The target is pyridoxine/pyridoxamine 5'-phosphate oxidase from Devosia, and the binder is a nanobody.

Target sequence: MGTRNFKKPVFLSLKQSGVASYRVDNAADALDYLKRFWSSPRTIEYRRAYAICLSALDNLGSAESARAYLIAAAERAGVLYRLHDRLGPRRSRTDARA
Starting binder sequence: QVQLVESGGGVVQTGDSLMLSCTVSGHTFSTRSAGWFRQTPRKQREFVAAIGSSGSPTIYGNSVKGRFTVSRDNAKNMVYLRMNSLKPEDTAVYFCAVIGRSGEIKFGPSDYDYWGQGTQVTVSS

A model of the two together, with the target as the first chain:
Amino acid sequence: MGTRNFKKPVFLSLKQSGVASYRVDNAADALDYLKRFWSSPRTIEYRRAYAICLSALDNLGSAESARAYLIAAAERAGVLYRLHDRLGPRRSRTDARA
Amino acid sequence: QVQLVESGGGVVQTGDSLMLSCTVSGHTFSTRSAGWFRQTPRKQREFVAAIGSSGSPTIYGNSVKGRFTVSRDNAKNMVYLRMNSLKPEDTAVYFCAVIGRSGEIKFGPSDYDYWGQGTQVTVSS
Repeated sequence: MGTRNFKKPVFLSLKQSGVASYRVDNAADALDYLKRFWSSPRTIEYRRAYAICLSALDNLGSAESARAYLIAAAERAGVLYRLHDRLGPRRSRTDARA
Repeated sequence: QVQLVESGGGVVQTGDSLMLSCTVSGHTFSTRSAGWFRQTPRKQREFVAAIGSSGSPTIYGNSVKGRFTVSRDNAKNMVYLRMNSLKPEDTAVYFCAVIGRSGEIKFGPSDYDYWGQGTQVTVSS
């Protein structure tokens, strides 16, 4: 049946642009980002995220597990971007990690 | 020949939502990436959002992510931009654009081959 969407999207930095974010709604988006836009070292966390996202595409693993592994790899690489619910500057910002 | 026409702009209040539409005429829209840009006087066009030919991926300028959603309907040759939680800083002319030869997502105005004439969005405080 293809890939379910994540319950919440993940926004990942696009280092090439400096001003844009890739919205990841599912494991297919995640794999696309990992293949085409990942410019950091391909660490163990990267390889695990890649494998788990493949499993989710093949209906062998859950979409939420793929999301969690993607987030772990993205945090390690400094490309994870959090949505502000309003406003306020301060959390992990893309400019702190890119 | 590809022509793009934006609609849906107008004057709204801070916090409002608005949906822009773009009609794309031409045979090959379903194989092309599309995007939205905006421009204020005295500034260069700013990337707002882009969408792959199949409806994914979607990519957003950092000032609008989480508030704006780009979508497309290939059967109707339409691209949409839903804008929620609008702010005065979102006031601009909004342009729809399409890449002429590729389904690849691009971020620069020079990467887009076909442009609409723009639609004004004004957000009052």

Both sequences are numbered sequentially from their first residue. The structures and the binding outcomes described here are all computed predictions, and none has been tested at the bench.

The first design is this binder carrying Y112V, which is predicted to underperform the parent, here the starting binder, by a wide margin. Tyr112 sits in CDR3 and has no steady contact with the target, so no interface contact accounts for the loss. With valine there, the model no longer settles on a reliable placement of the binder. Trading a large aromatic ring for a small aliphatic side chain may disturb the loop itself, but that is an inference. The parent stays as it was.

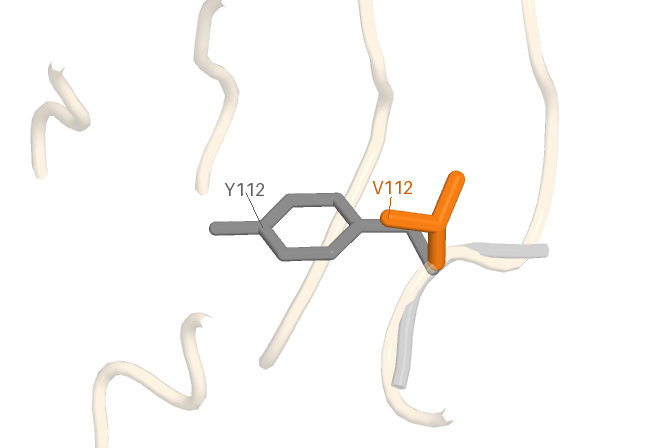
Y112V with the old side chain in gray and the new one in orange, the variant laid onto the earlier design's pose; target residues would be blue, but none is close enough to be drawn. These views use one predicted model apiece and draw its polar contacts as dashes; the description keeps to bonds found in a majority of the models.

Here's the takeaway for P57V: predicted binding deteriorates sharply. Pro57 is in CDR2, where it rests against the target's Tyr22. Valine is also nonpolar, yet the model gives no trustworthy docking for it, so hydrophobicity alone does not seem to be what this position supplies. Proline's rigid ring, which restrains the backbone, may matter too. The starting binder remains the parent.

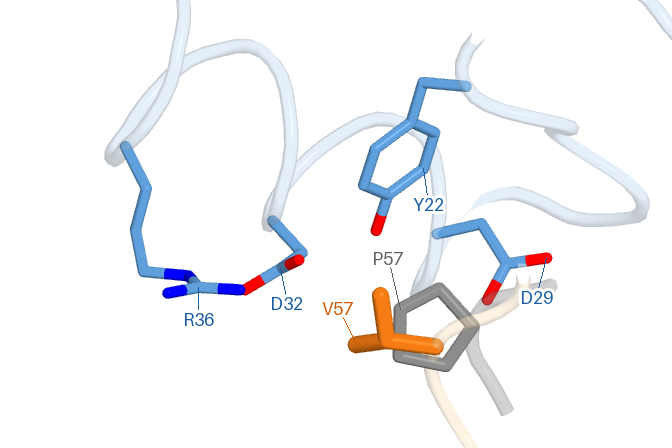
P57V, with the target's Tyr22, Asp29, Asp32 and Arg36 drawn nearby.

In the model, P57N renders the binder far less sticky toward the target. The same CDR2 proline, with its contact to the target's Tyr22, now gives way to a polar, more flexible residue, and the predicted placement again becomes unreliable. Asparagine brings neither proline's nonpolar surface nor its rigidity, and the loss of either could plausibly contribute. The substitution is not kept.

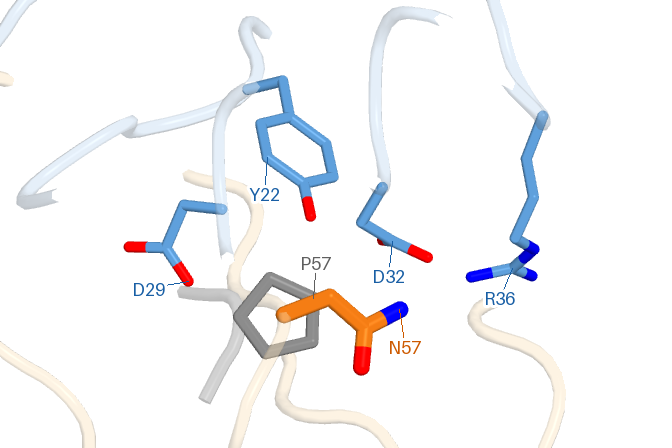
P57N, with the target's Tyr22, Asp29, Asp32 and Arg36 drawn nearby.

Next is this binder carrying T58Y, which is predicted to match the parent in binding the target. Thr58, also in CDR2, pairs backbone to backbone with the target's Arg23 through a hydrogen bond. Tyr58 keeps that bond and adds side-chain packing against Arg23, while the binder's Lys65 loses its packing on the target's Leu83. The gain and the loss may roughly offset each other. With no predicted advantage, Thr58 stays.

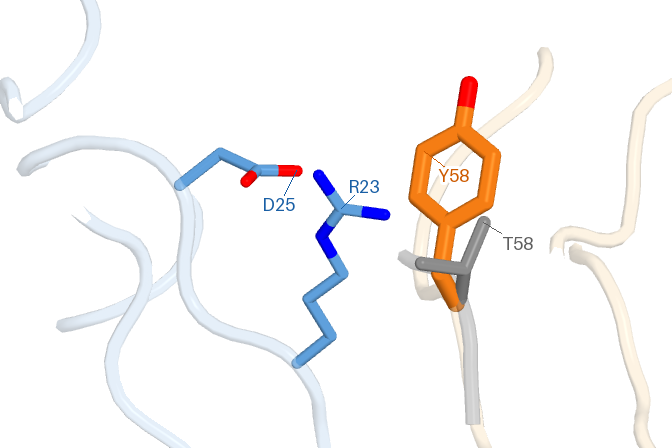
T58Y, with the target's Arg23 and Asp25 drawn nearby.

Here's the takeaway for F107L: predicted binding improves. Phe107 is a CDR3 residue that packs on the target's Leu14, Ser17 and Ala20. Leu107 keeps Leu14 and Ala20 but gives up Ser17, and elsewhere the side chain of the binder's Asn62 gains a hydrogen bond to the backbone of the target's Gly18. A smaller, flexible aliphatic side chain may simply suit this mostly nonpolar spot better than a bulky ring. F107L is carried forward, and the binder with Leu107 is now the parent.

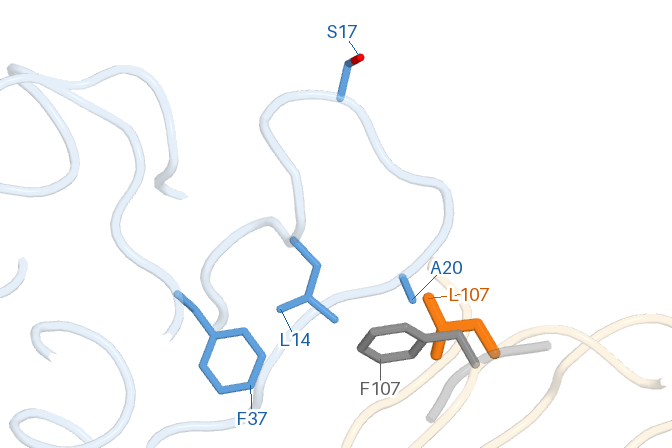
F107L, with the target's Leu14, Ser17, Ala20 and Phe37 drawn nearby.

In the model, S33T renders the binder less sticky toward the target. Residue 33 lies in CDR1 and has no steady target contact as either serine or threonine. The recorded change is at a distance: the binder's Asn62 loses a hydrogen bond to the target's Tyr81. Threonine's extra methyl group might nudge the binder's internal packing, but the contacts do not show how. Ser33 is retained.

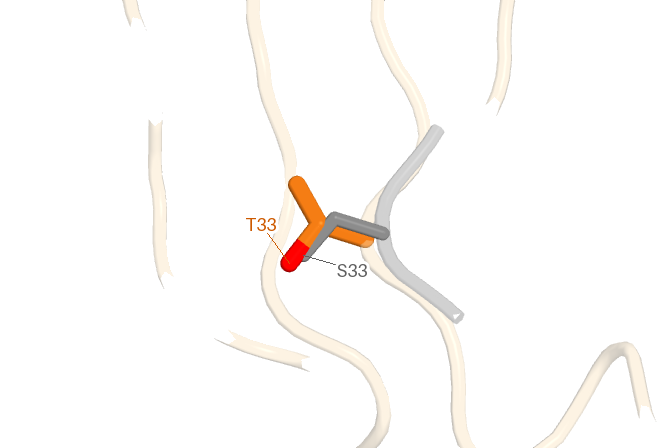
S33T, with no target residue close enough to be drawn.

Next is this binder carrying Y112V again, now alongside Leu107, and it is predicted to fall far short of the parent. This time the model does produce a usable pose, but Val112 still touches nothing on the target, and the neighboring CDR3 residue Leu107 loses its packing on the target's Ala20. That fits the idea that Tyr112 helps hold CDR3 in shape from within the binder, although the evidence is indirect. Tyr112 stays.

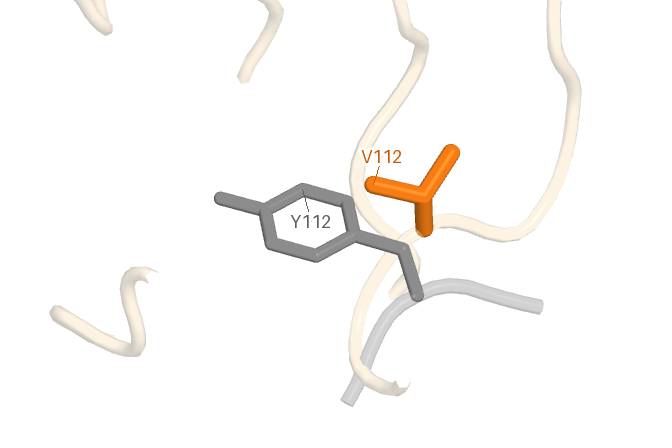
Y112V in the Leu107 background, with no target residue close enough to be drawn.

Here's the takeaway for S56F: predicted binding deteriorates badly. Ser56 belongs to CDR2 and makes only a marginal contact with the target's Asp29. Phenylalanine leaves the model without a dependable pose. A large, nonpolar ring offers nothing to a neighboring acid and may be too bulky for the space, so the mismatch is plausible in both polarity and size. The parent keeps Ser56.

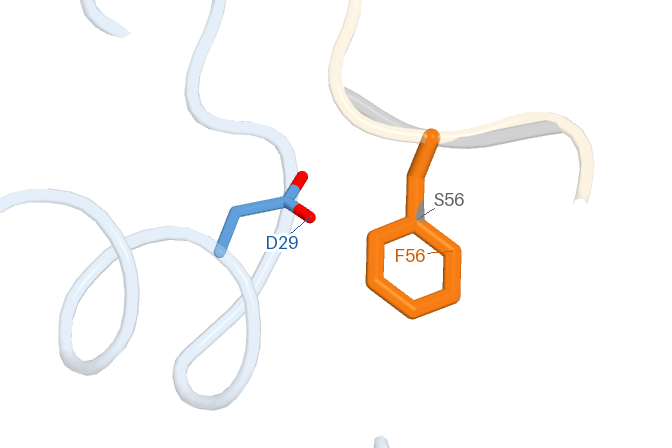
S56F, laid onto the earlier design's pose, with the target's Asp29 drawn nearby.

In the model, L107R renders the binder much less sticky toward the target. In the parent, this CDR3 leucine packs on the target's Leu14 and Ala20. With arginine in its place, no convincing arrangement of the two proteins emerges. The likely reason is that a long, charged side chain is poorly suited to a site lined by aliphatic residues. Leu107 remains.

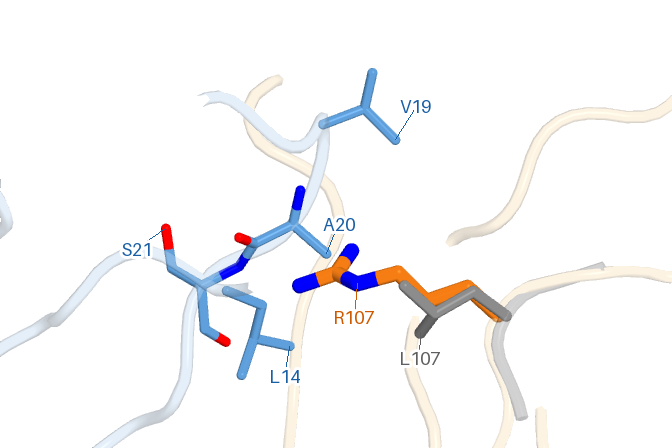
L107R, laid onto the earlier design's pose, with the target's Leu14, Val19, Ala20 and Ser21 drawn nearby.

Next is this binder carrying T58W, which is predicted to underperform the parent by a large margin. Thr58 contributes its backbone hydrogen bond to the target's Arg23, and with tryptophan there the model cannot place the binder with any certainty. Tyrosine was tolerated at this position in the starting binder, so an aromatic ring is not automatically ruled out; tryptophan's greater bulk may be the problem. Threonine holds its place.

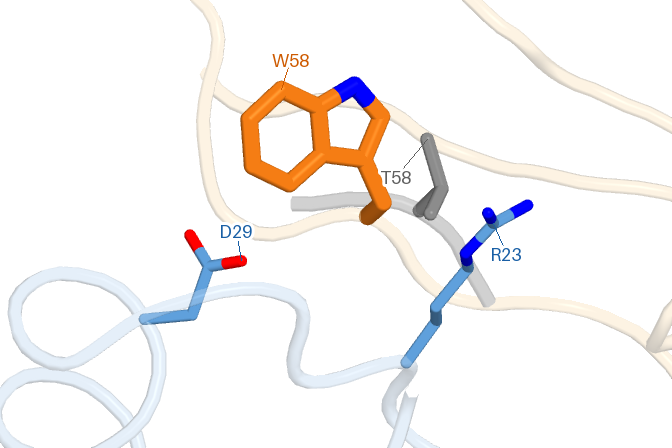
T58W, with the target's Arg23 and Asp29 drawn nearby.

Here's the takeaway for T58K: predicted binding improves. Lys58 preserves the backbone hydrogen bond with the target's Arg23 and adds a salt bridge to the target's Asp25. Close by, the binder's Ser56 now forms a hydrogen bond with the target's Asp29. The simplest reading is charge: a positive side chain suits this acidic stretch in a way that threonine cannot. T58K joins F107L in the new parent.

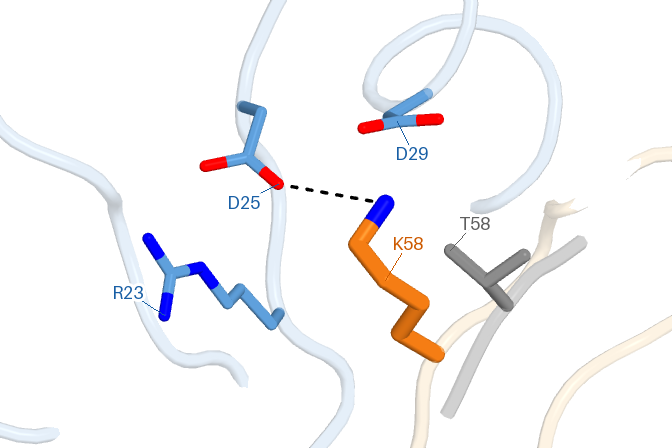
T58K, with the target's Arg23, Asp25 and Asp29 drawn nearby.

In the model, P57L renders the binder far less sticky toward the target. Pro57 still packs on the target's Tyr22 in this parent, and leucine, though thoroughly nonpolar, leaves the complex without a well-defined pose. As with valine in the starting binder, greasy character does not compensate for losing proline, which again makes backbone rigidity a reasonable suspect. Pro57 is kept.

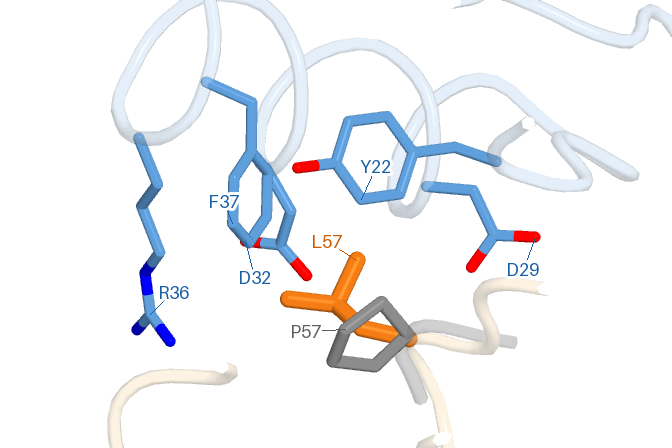
P57L, with the target's Tyr22, Asp29, Asp32, Arg36 and Phe37 drawn nearby.

Next is this binder carrying P57V once more, now with Lys58 and Leu107 present, and it is predicted to underperform the parent, though less severely than it did in the starting binder. Here Val57 does keep the packing on the target's Tyr22. What disappears is nearby: Ser56 loses its hydrogen bond to the target's Asp29, and Leu107 no longer packs on the target's Ala20. Proline may therefore matter more for how it holds the loop than for its own contact. The parent is unchanged.

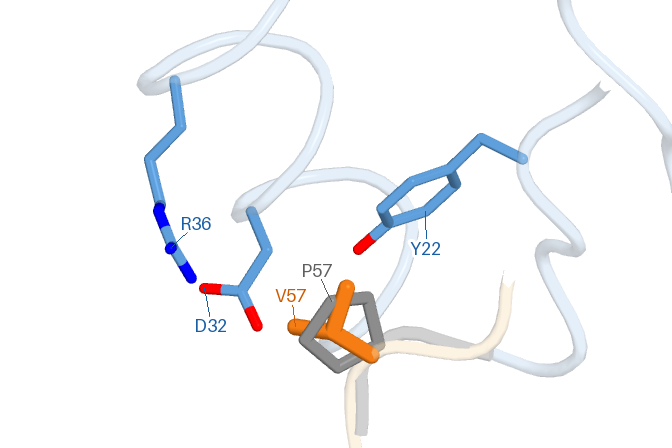
P57V in the Lys58 and Leu107 background, with the target's Tyr22, Asp32 and Arg36 drawn nearby.

Here's the takeaway for K106I: predicted binding deteriorates markedly. Lys106 is in CDR3, just before Leu107, and neither it nor its isoleucine replacement makes steady contact with the target. The visible consequence is that Leu107 loses its packing on the target's Ala20. Replacing a charged side chain with a nonpolar one may alter how the loop sits, but the contacts do not fully explain so large a drop. Lys106 stays.

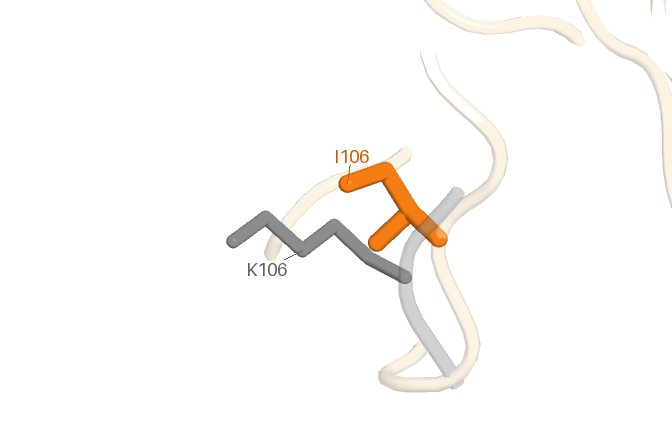
K106I, with no target residue close enough to be drawn.

In the model, S56E renders the binder far less sticky toward the target. Ser56 has a hydrogen bond to the target's Asp29 in the parent. Glu56 instead places a negative charge close to the target's Asp29 and Asp32, and the whole binder shifts in its predicted pose. Repulsion between like charges is the natural explanation. Serine is retained.

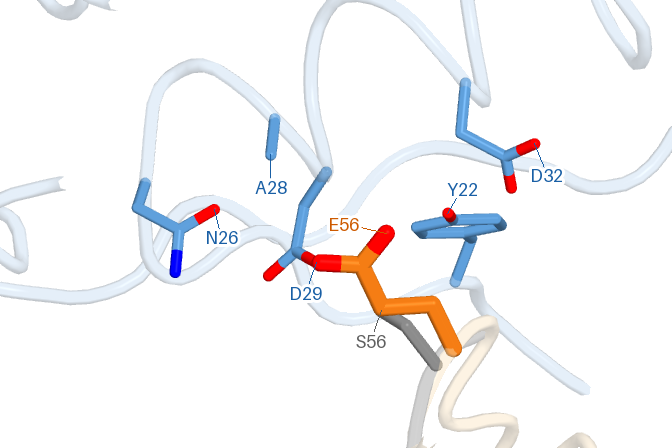
S56E, with the target's Tyr22, Asn26, Ala28, Asp29 and Asp32 drawn nearby.

Next is this binder carrying L107I, which is predicted to match the parent in binding the target. Leu107 packs on the target's Ala20 in this parent; Ile107 does the same and also reaches Ser17. The two side chains are equal in size and both aliphatic, so similar behavior is unsurprising. Leu107 is left in place.

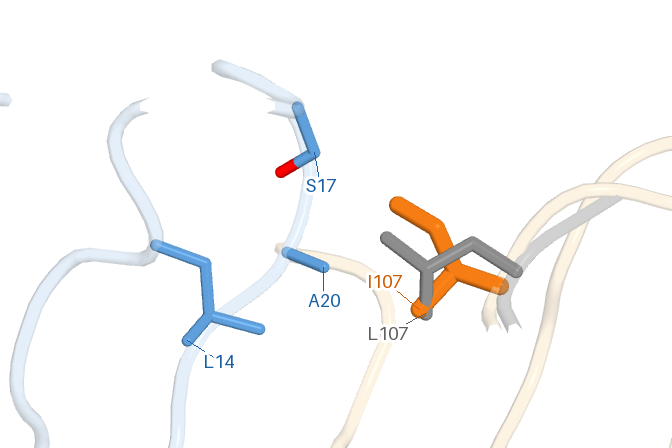
L107I, with the target's Leu14, Ser17 and Ala20 drawn nearby.

Here's the takeaway for K58Y: predicted binding deteriorates severely. Tyr58 retains the backbone hydrogen bond with the target's Arg23 and packs on that residue, just as it did in the starting binder, but the salt bridge from Lys58 to the target's Asp25 is gone. Packing on Arg23 does not appear to make up for the lost charge pairing. Lys58 stays.

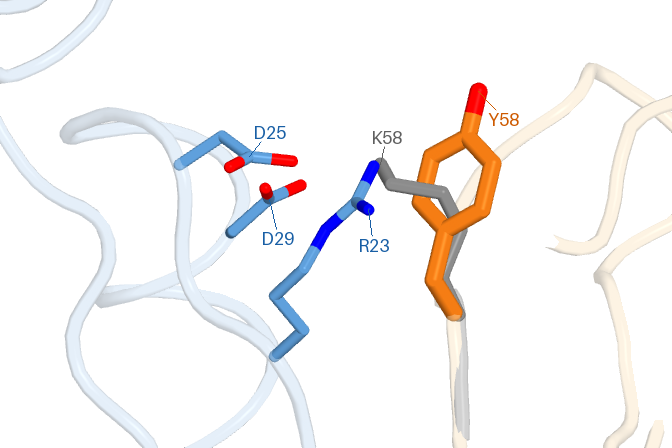
K58Y, with the target's Arg23, Asp25 and Asp29 drawn nearby.

In the model, S56R renders the binder stickier toward the target. Arg56 replaces serine's hydrogen bond to the target's Asp29 with a salt bridge to the same residue, and also packs on the target's Ala28 and Asp32. Elsewhere, the binder's Lys65 gains packing on the target's Leu83, while Asn62 gives up its hydrogen bond to the target's Tyr81. Positive charge facing acidic residues is the likely benefit, the mirror image of glutamate at this position. S56R is carried forward with T58K and F107L.

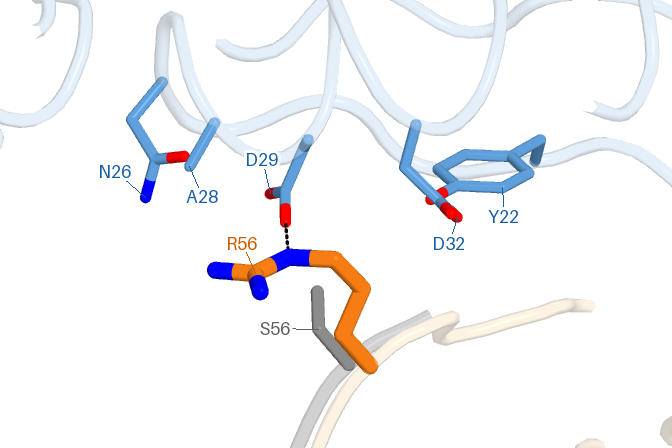
S56R, with the target's Tyr22, Asn26, Ala28, Asp29 and Asp32 drawn nearby.

Next is this binder carrying D113G, which is predicted to perform about as well as the parent. Asp113 lies in CDR3, beside the sensitive Tyr112, yet it has no steady contact with the target, and neither does Gly113. Removing its side chain and its charge therefore seems to cost the interface little. Asp113 remains.

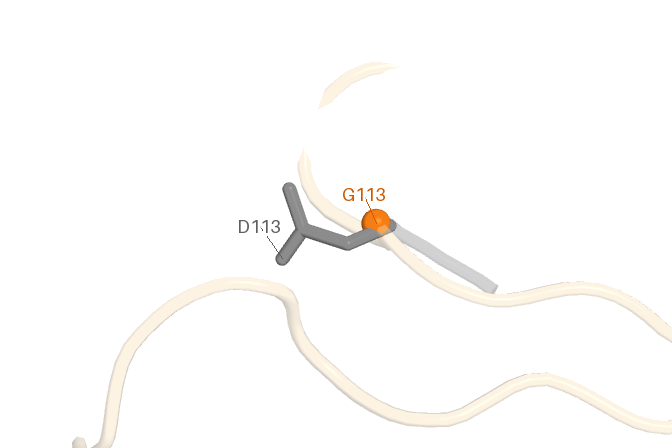
D113G, with no target residue close enough to be drawn.

The best design overall is thus the binder carrying F107L + T58K + S56R, predicted to bind far better than the starting binder, with a confidently modelled interface.

Final binder sequence: QVQLVESGGGVVQTGDSLMLSCTVSGHTFSTRSAGWFRQTPRKQREFVAAIGSSGRPKIYGNSVKGRFTVSRDNAKNMVYLRMNSLKPEDTAVYFCAVIGRSGEIKLGPSDYDYWGQGTQVTVSS

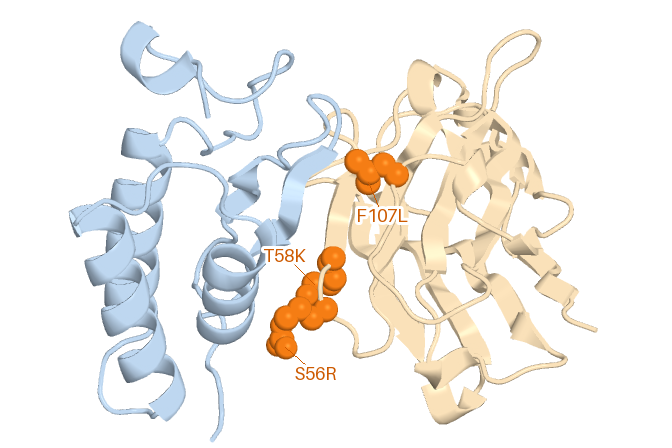
The whole final complex, with the target in pale blue, the binder in pale orange, and the side chains that differ from the start as orange spheres.

What this target wants from a binder, as far as these predictions go, is positive charge on one side of the interface and a modest nonpolar contact on the other. The charge belongs in CDR2. In the final model, Arg56 forms a salt bridge with the target's Asp29, and Lys58 with both Asp25 and Asp29. The predictions favor basic side chains at these two positions and disfavor glutamate or phenylalanine at 56. At 58, tryptophan fares badly, while tyrosine merely equals threonine and falls far behind lysine.

Between them, Pro57 packs on the target's Tyr22 and is best left alone: valine, asparagine and leucine are all predicted to weaken binding, even when valine preserves that contact. In CDR3, position 107 calls for a medium-sized aliphatic residue against the target's Ala20. Leucine is favored over phenylalanine, isoleucine does about as well as leucine, and arginine is to be avoided.

Around these, Ile59, Tyr60, Asn62 and Lys65 hold on to the target's Leu14, Phe11 and the stretch from Gly18 to Arg23, with Phe47 adding a contact to Ala20. None of these five was varied, so their importance is inferred from their contacts alone. Finally, a residue that does not touch the target is not necessarily free to change. Tyr112 and Lys106 are predicted to be costly to replace with the aliphatic residues tried, and Ser33 somewhat so with threonine, whereas Asp113 tolerates glycine.